Student: The target is a Tox-MPTase3 domain-containing protein from Alphaproteobacteria, possibly just one domain of it: MRMSFVDQALFRKFRTYVKDDMPEVAKVGKIRRAFQRYGQLDRASLERALRWGEQPTIDVTPLSGSYGEFVPTPGNNVIKIDTDLVRKFEAGTDLVKTRSGAKVHLAGVTILHEMIHWADNIDGTDYPGEEGEKFERMVYGKVLHL

The starting binder is an antibody Fv, numbered sequentially along each chain: VH: QVQLQESGPGLVAPSQSLSITCTVSGFSLTSYVVNWVRQPPGKGLEWLGMIDTDGDTYYNSALKSRLSISKDNSKSQVFLKMNSLHTDDTARYYCARFTELFLRYWGQGTTVTVSS VL: DIVLTQSPASLSASVGETVTITCRASGNILRRLAWYQQKQGKSPQLLVYYANRLADGVPSRFSGSGSGTQYSLKINSLQPDDFGSYYCQHNFFPLTFGGGTKLEIK

Here is the predicted structure of the unmutated complex.
């Protein structure tokens, strides 16, 4: 994963989270299986995508009515995340509970949700929307919201 | 009343080092990112680099080997250092602050001439 | 690195005319584009950000447009105070300015 210099400088807690914490997600067996199942992405490709400096790009931008967005066009490697959600992450106010009661960062959940669509789009055609929700139900027990 | 003001040496010899100080007021360096931009006489703007609130630095890739940006939060000062100067480094040097991802506040700039 | 190509490099126009300046990116910059005005001997001033949003205090005769790799700044009803240089700038990968457009009043 990579971010523009401007986003890195303005959202530094989020930059550190994407750089240092997101790669650790690949150590979670349930997350690897969910990416294999819903994103058609093997372990090695998931680990590479989560490595700092690799595609996809995380673009912090204002969104209307969503936490994140991936547009499934050929060759698109940009995942958008809502600026207000990233500001909540910076303030520590994006924490939500899974079905089991564990607290997770909704910003991180949103990145992984959109990564499912990015991964499925690598070979051309994608189903927008549903596979990200299936990922959340498998990993977190429900679709997560603030 | 956000203000930025650059101060520099004016005239510097080739192969030596340039040091410029940006003094800021009306905001904290712990809350805002400061950028450096230069403009050669009669030419366009060139981004040099920036320093974030933690002191992490980001540089123009073509100039990175010669640039160093640092700051002192308690003095409200940002520093630009450039080594191994060439006559092509003659320019007006600006510091500027982000607002909403873009450079809203600029200093007046300071002219540096690199000449024998 | 994404390069911005700005055109024209210079432009002469009369007061009251409408002018358009263009900025082309070598890759998609996702509307992360600003326009700056620099009057002779002054610091740059932000005019437009996010391709089409006017900065506070900028007259509505300035407008920005574009997406992807192609962007424009339009100045309607040119005033004497509008002469100077105009720069586009993206902040996607990394921060880069266009080469500038010098606007001279005829």
């Amino acid at each position: 994963m990579r971010m523009s210099f401007v986003d890195q400088a303005l959202f530094r807690k989020f930059r550190t989270y994407v750089k240092d914490d997101m790669p650790e997600v690949a150590k979670v067996g349930k997350i690897r299986r969910a990416f294999q199942r819903y994103g058609q992405l093997d372990r090695a490709s998931l680990e590479r995508a989560l490595r700092w400096g690799e595609q996809p790009t995380i673009d912090v931008t204002p969104l209307s009515g969503s936490y994140g967005e991936f547009v499934p066009t050929p060759g698109n490697n940009v995942i958008k995340i809502d600026t207000d959600l990233v500001r909540k992450f910076e303030a520590g106010t994006d924490l939500v509970k899974t079905r089991s009661g564990a607290k997770v960062h909704l910003a991180g959940v949103t990145i992984l949700h959109e990564m499912i669509h990015w991964a499925d789009n690598i070979d051309g055609t994608d189903y927008p929307g549903e596979e990200g929700e299936k990922f959340e139900r498998m990993v977190y027990g429900k679709v997560l919201h603030l | 009343q956000v203000q930025l003001q650059e101060s520099g040496p004016g005239l510097v010899a080739p192969s030596q080092s340039l040091s410029i100080t940006c003094t800021v007021s009306g905001f904290s360096l712990t809350s805002y990112v400061v950028n450096w931009v230069r403009q050669p006489p009669g030419k366009g703007l060139e981004w040099l680099g920036m320093i974030d609130t933690d002191g992490d630095t980001y540089y123009n890739s073509a100039l990175k080997s010669r640039l160093s940006i640092s700051k002192d939060n308690s003095k409200s000062q940002v520093f630009l250092k450039m080594n191994s100067l060439h006559t092509d480094d003659t320019a007006r040097y600006y510091c500027a602050r982000f607002t909403e991802l873009f450079l809203r506040y600029w200093g007046q700039g300071t002219t540096v001439t690199v000449s024998s | 690195d994404i390069v911005l190509t700005q055109s024209p490099a210079s432009l002469s126009a009369s007061v009251g005319e409408t002018v358009t300046i263009t900025c082309r990116a070598s890759g998609n910059i996702l509307r992360r584009l600003a326009w700056y005005q620099q009057k002779q001997g002054k610091s740059p001033q932000l005019l437009v950000y996010y391709a089409n949003r006017l900065a506070d205090g900028v007259p509505s005769r300035f407008s920005g447009s574009g997406s992807g790799t192609q962007y424009s700044l339009k100045i309607n009803s040119l005033q004497p105070d509008d002469f100077g240089s105009y720069y586009c700038q993206h902040n996607f990968f990394p921060l880069t300015f266009g080469g500038g457009t010098k606007l001279e009043i005829k």

Where does it sit?

Tutor: On a target helix carrying hydrophobic Phe5, Val6, Ala9 and Leu10, then Arg12 and Arg15, and on nearby strands bearing Thr57, Asp59 and Val78. Antibody residues are marked heavy or light; the rest are the target's. All structures and binding changes here are computed, not measured.

Student: Heavy Leu101, in CDR-H3, rests against Val6 and Leu10. With Leu101Ala, does the binder hold on any differently?

Tutor: Yes, it is predicted to hold on better, and this becomes the template. Alanine only grazes those residues, while heavy Asp52 gains contact with Arg12. The contacts don't clearly explain the gain.

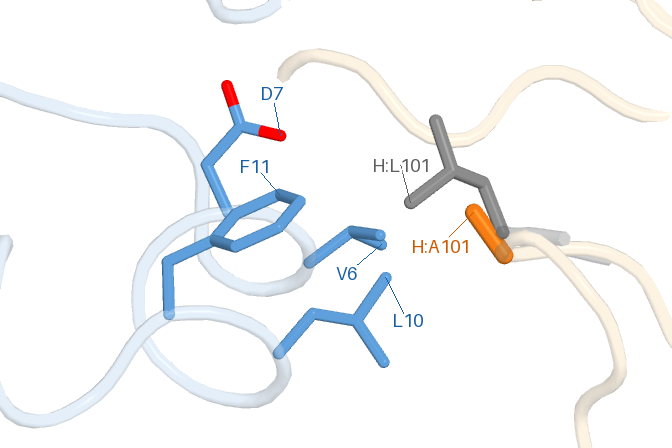
Heavy Leu101Ala near target Val6 and Leu10, with the old side chain gray, the new one orange and target residues blue. Dashes in these pictures mark polar contacts in a single prediction; only those that persist from model to model count as bonds in the text.

Student: Light Phe93, in CDR-L3, covers Arg2, Met3, Ser4 and Thr57. Is Phe93Ile a stronger binder than the template?

Tutor: No, weaker in the model. Isoleucine meets Phe5 and Val6 instead, and heavy Asp56 loses its salt bridge to Arg15, suggesting a costly shift across the interface.

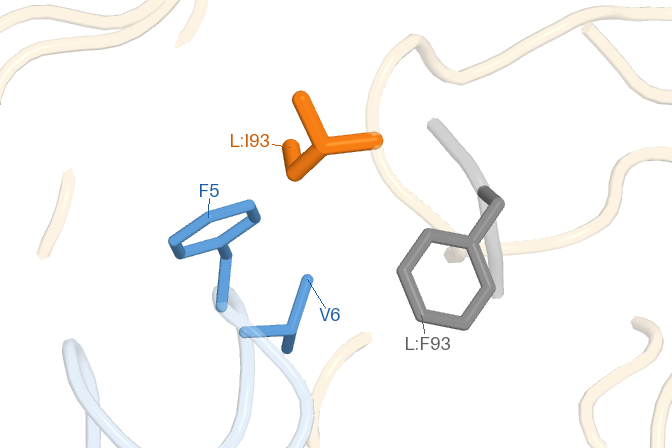
Light Phe93Ile by target Phe5 and Val6, with the old binder laid onto the new pose.

Student: Light Leu95 touches Val6. Is Leu95Val a poorer binder?

Tutor: No, it is predicted to be equivalent, so leucine stays. The shorter valine hardly reaches Val6, so close packing here may be dispensable.

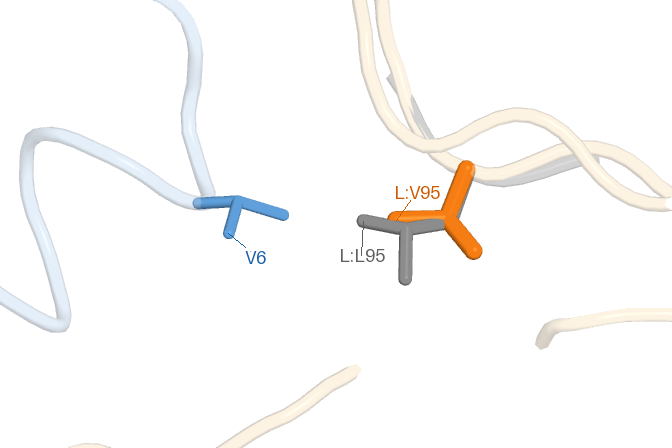
Light Leu95Val beside target Val6.

Student: Light Phe92 lies against Thr57. Does Phe92Ser alter the hold?

Tutor: Yes, the predicted hold loosens. Serine just brushes Ser4 and Phe5, and is probably too small to replace the ring's packing on the strand.

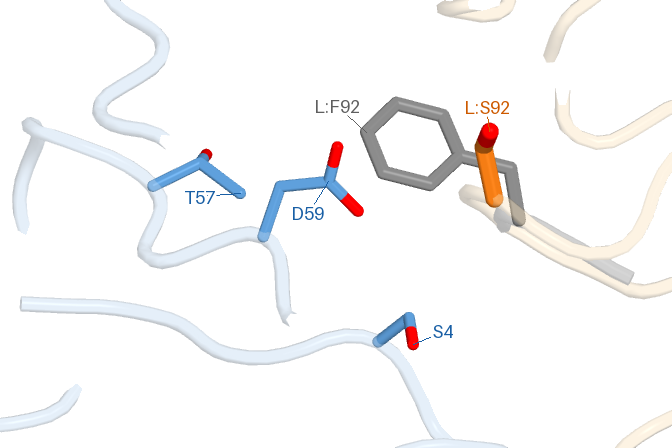
Light Phe92Ser with target Ser4, Thr57 and Asp59.

Student: Back to light Phe93, over Arg2 to Ser4 and Thr57. Is Phe93Leu stronger than the template?

Tutor: No, it is computed to be far weaker, with no reliable placement on the target. Hydrophobicity alone apparently cannot stand in for this ring.

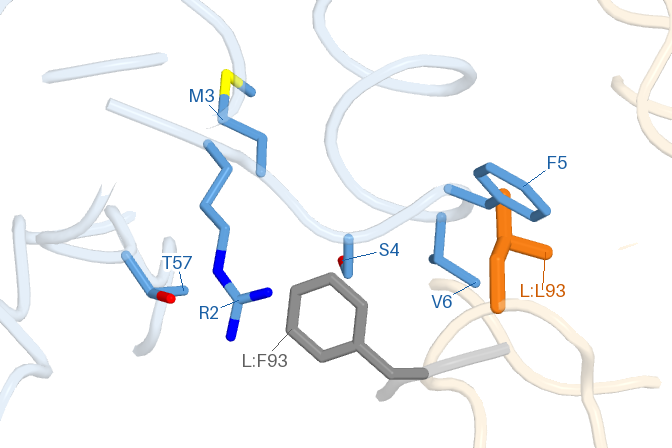
Light Phe93Leu laid onto the earlier pose, near target Arg2 to Val6 and Thr57.

Student: Heavy Phe98, in CDR-H3, contacts Val6 in the template. Is Phe98Ile a poorer binder?

Tutor: No, a better one by prediction, and it joins heavy Ala101 in the template. Isoleucine settles against Leu10 instead; a compact, branched side chain may fit this nonpolar helix face more comfortably.

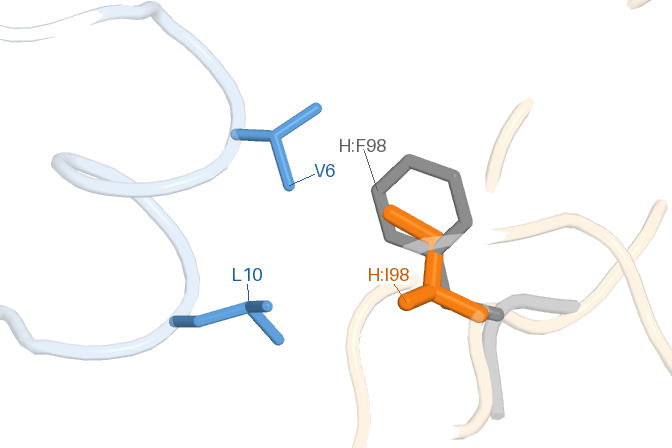
Heavy Phe98Ile beside target Val6 and Leu10.

Student: Heavy Asp54, in CDR-H2, lies against Arg12 and forms a salt bridge with it. Does Asp54Glu hold on differently?

Tutor: Not really; modelled binding is about the same, and aspartate stays. Glutamate keeps the packing without the bridge, which suggests that this bridge adds little.

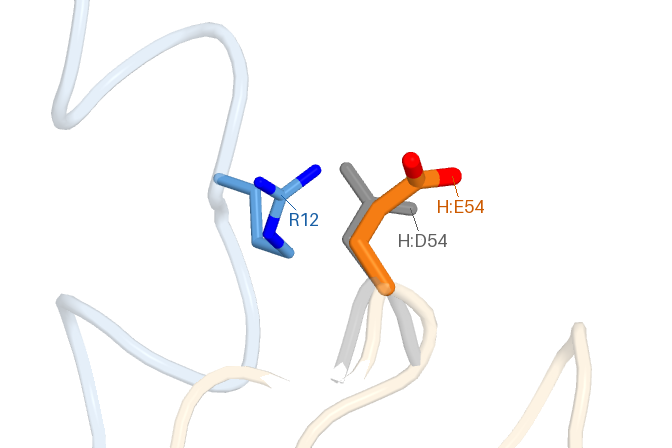
Heavy Asp54Glu next to target Arg12.

Student: Heavy Val33 touches Ala9, light Arg53 skims Pro62, and light Asn91 meets Val6. Is heavy Val33Tyr with light Arg53Asn/Asn91Leu stronger?

Tutor: No, far weaker by prediction, and no dependable pose emerges. Tyrosine might crowd the helix at Ala9, but the three changes cannot be separated.

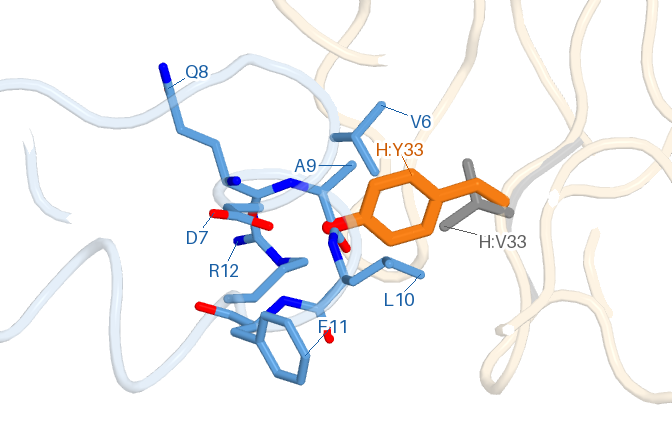
Heavy Val33Tyr laid onto the earlier pose, along target Val6 to Arg12.

Student: Heavy Asp52 now contacts Ala9 and forms a salt bridge with Arg12. Light Arg32 pairs with Asp7 and Asp59 and hydrogen-bonds to the Val60 backbone, while light Leu95 touches Val6. Is heavy Asp52Tyr with light Arg32Ser/Leu95Ile poorer?

Tutor: Yes, far poorer in the model, which cannot place it with confidence. Removing two charges that complement the target is a plausible cause, though neither is isolated here.

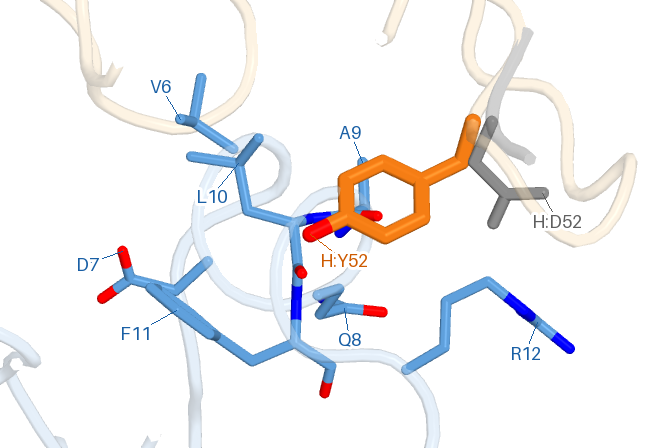
Heavy Asp52Tyr superposed on the earlier pose, along target Val6 to Arg12.

Student: Suppose heavy Asp52 keeps its charge beside Ala9 and Arg12. Does Asp52Glu alone affect the hold?

Tutor: Yes, predicted binding drops sharply, and the pose is uncertain. Charge seems insufficient: the extra methylene may not fit so near the helix.

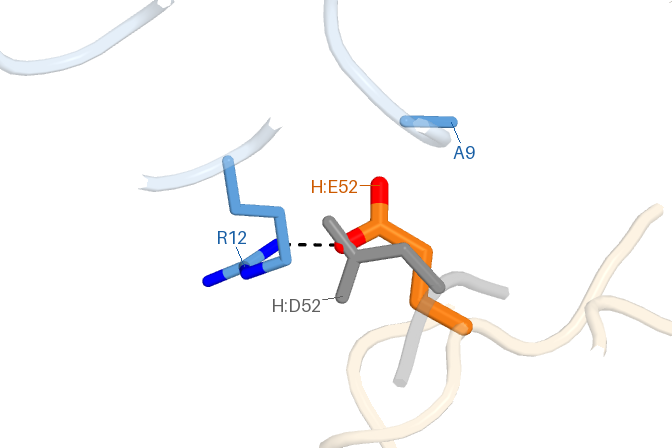
Heavy Asp52Glu with target Ala9 and Arg12.

Student: Heavy Ala101 scarcely reaches Val6 and Leu10. Is Ala101Ile stronger?

Tutor: No, it is computed as equivalent, so alanine stays. Isoleucine restores packing on both, and light Arg32 gains a hydrogen bond to Ser4. Leucine touches the same pair yet fares worse than alanine, so shape may matter more than contact.

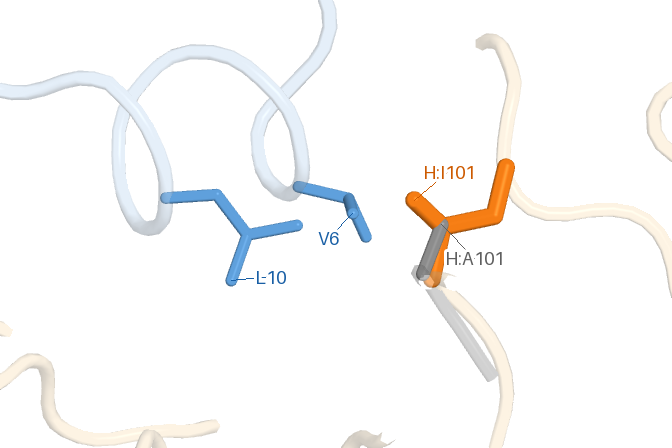
Heavy Ala101Ile beside target Val6 and Leu10.

Student: Light Phe93 still spans Arg2 to Ser4 and Thr57. Is Phe93Tyr poorer?

Tutor: Yes, it is predicted to be poorer. Tyrosine keeps Arg2 and hydrogen-bonds to Thr57, but loses the other packing. Accommodating the hydroxyl perhaps displaces the ring.

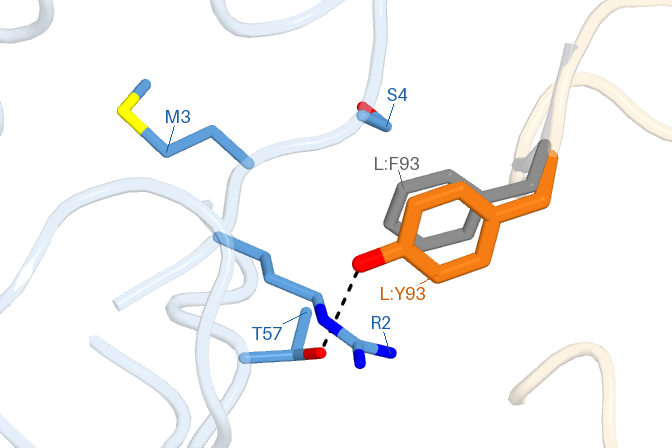
Light Phe93Tyr with target Arg2, Met3, Ser4 and Thr57.

Student: If heavy Asp52Asn replaces the acid that meets Ala9 and pairs with Arg12, does the hold change?

Tutor: Yes, it weakens in the model. Asparagine hydrogen-bonds to the Ala9 backbone, but the Arg12 bridge goes, as does heavy Asp56's bridge to Arg15. Taken with glutamate, this suggests the position needs both short reach and negative charge.

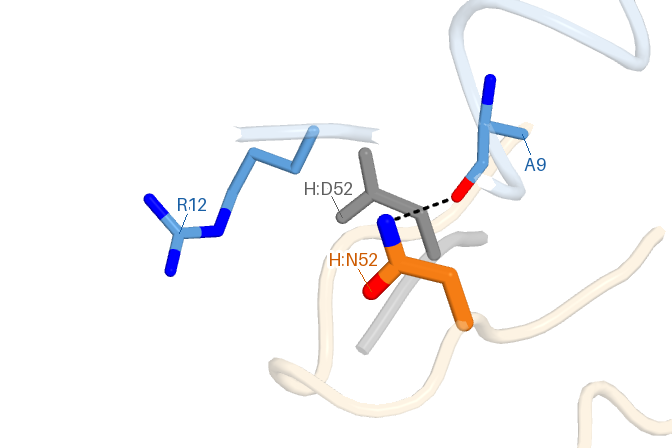
Heavy Asp52Asn near target Ala9 and Arg12.

Student: Heavy Tyr58 lies on Phe5, Gln8 and Ala9 and hydrogen-bonds to Arg15. Light Leu30 touches Asp59 and Val78, and light Phe93 covers Arg2 to Ser4 and Thr57. Is heavy Tyr58Trp with light Leu30Tyr/Phe93Gly stronger?

Tutor: Yes, far stronger by prediction, and all three enter the template. Tryptophan keeps the helix contacts and lies against Arg15 in place of the hydrogen bond. Light Tyr30 rests on Val78, and light Gly93 only grazes Phe5. Heavy Ile98 also gains Val6, and light Phe92 gains Val78. The broader indole may cover the helix better, and glycine may let its loop settle as isoleucine, leucine and tyrosine cannot, but no single change can claim the credit.

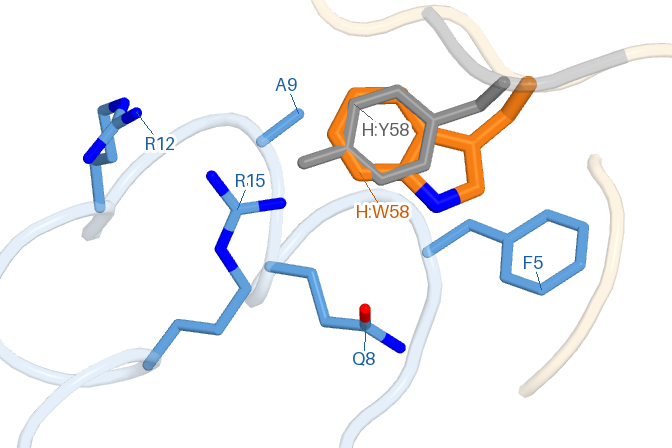
Heavy Tyr58Trp with target Phe5, Gln8, Ala9, Arg12 and Arg15.

Student: Light Arg32 bridges to Asp7 and Asp59 and hydrogen-bonds to Ser4 and the Val60 backbone. Light Tyr50 touches Pro62, and light Pro94 touches Phe5. Is Arg32Ile/Tyr50Phe/Pro94Ile poorer?

Tutor: Yes, this mutant is computed to be far poorer. Light Ile32 merely rests against Asp59. Light Phe50 meets Thr61 and Pro62, light Ile94 keeps Phe5, and backbone hydrogen bonds link light Tyr30 to Lys80 and light Gly93 to Phe5. Losing arginine's polar network probably outweighs those additions, though the other changes may contribute.

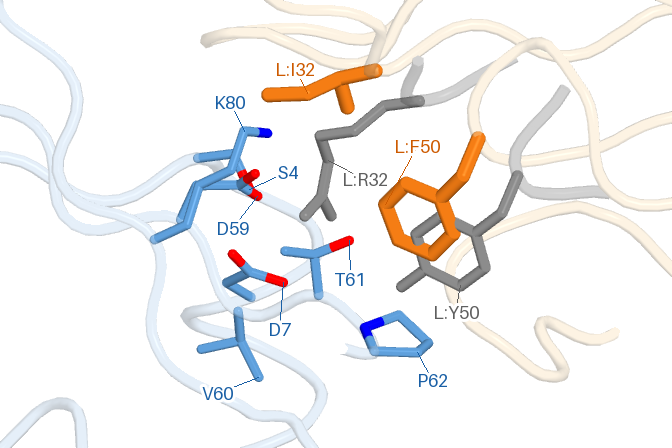
Light Arg32Ile/Tyr50Phe near target Ser4, Asp7, Asp59 to Pro62 and Lys80.

Student: Heavy Glu100, in CDR-H3, has no consistent target contact. Does Glu100Asn hold on differently?

Tutor: Not really; the predicted hold is much as before, and glutamate stays. Asparagine just brushes Arg87, so the position seems peripheral.

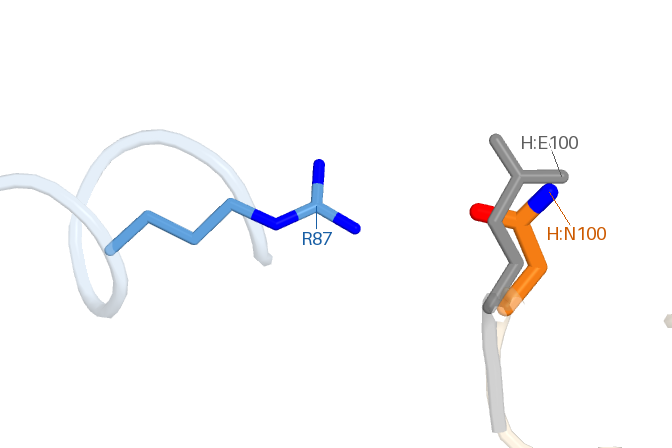
Heavy Glu100Asn near target Arg87.

Student: Heavy Val33 meets Ala9, light Tyr30 meets Val78, and light Arg32 engages Ser4, Asp7, Asp59 and Val60. Is heavy Val33Trp with light Tyr30Leu/Arg32Tyr stronger?

Tutor: No, it is predicted to be far weaker, without a trustworthy pose. Bulk beside Ala9, lost salt bridges or removal of the ring at Val78 could each contribute.

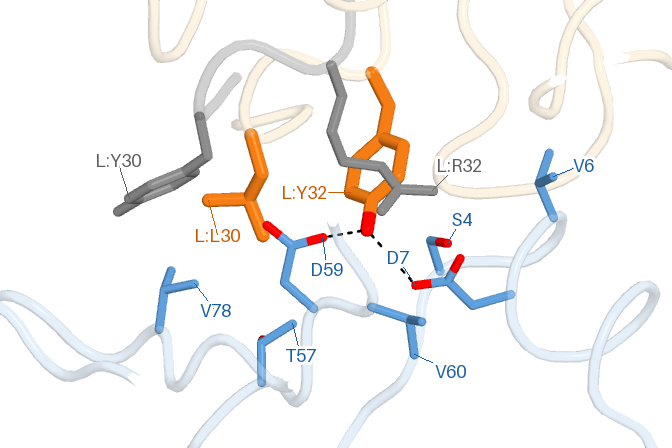
Light Tyr30Leu/Arg32Tyr near target Ser4, Asp7, Asp59, Val60 and Val78.

Student: Which design comes out best overall?

Tutor: The one with heavy Tyr58Trp/Phe98Ile/Leu101Ala and light Leu30Tyr/Phe93Gly. It has a confidently modelled interface and is predicted to bind far better than the start: VH: QVQLQESGPGLVAPSQSLSITCTVSGFSLTSYVVNWVRQPPGKGLEWLGMIDTDGDTWYNSALKSRLSISKDNSKSQVFLKMNSLHTDDTARYYCARITEAFLRYWGQGTTVTVSS VL: DIVLTQSPASLSASVGETVTITCRASGNIYRRLAWYQQKQGKSPQLLVYYANRLADGVPSRFSGSGSGTQYSLKINSLQPDDFGSYYCQHNFGPLTFGGGTKLEIK

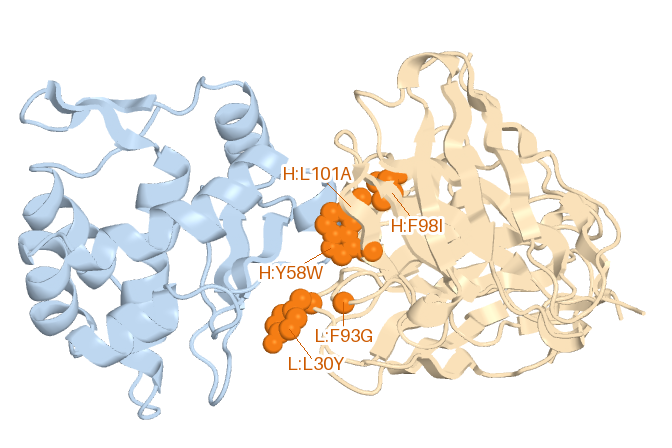
The whole final complex, with the target pale blue, the binder pale orange and side chains that differ from the start as orange spheres.

Student: So what does this target want from a binder?

Tutor: The predictions favor fitted nonpolar packing on the helix, flanked by complementary charges. Against Val6 and Leu10, that means isoleucine at heavy 98, and alanine or isoleucine at heavy 101. On the strands, they prefer light Phe92 to a small polar residue. They also favor, as a set, heavy Trp58 across the helix, light Tyr30 on Val78 and light Gly93.

For charge, they favor short, acidic heavy Asp52 near the target's arginines; in the best design it pairs with Arg15, as does heavy Asp56. Light Arg32 looks worth keeping between Asp7 and Asp59, as does the small heavy Val33 beside Ala9, though both inferences rest on combined changes.

Heavy 54, heavy 100 and light 95 tolerate the modest changes tried. The predictions argue against lengthening or neutralizing heavy Asp52, and against treating isoleucine, leucine or tyrosine as safe substitutes for phenylalanine at light 93.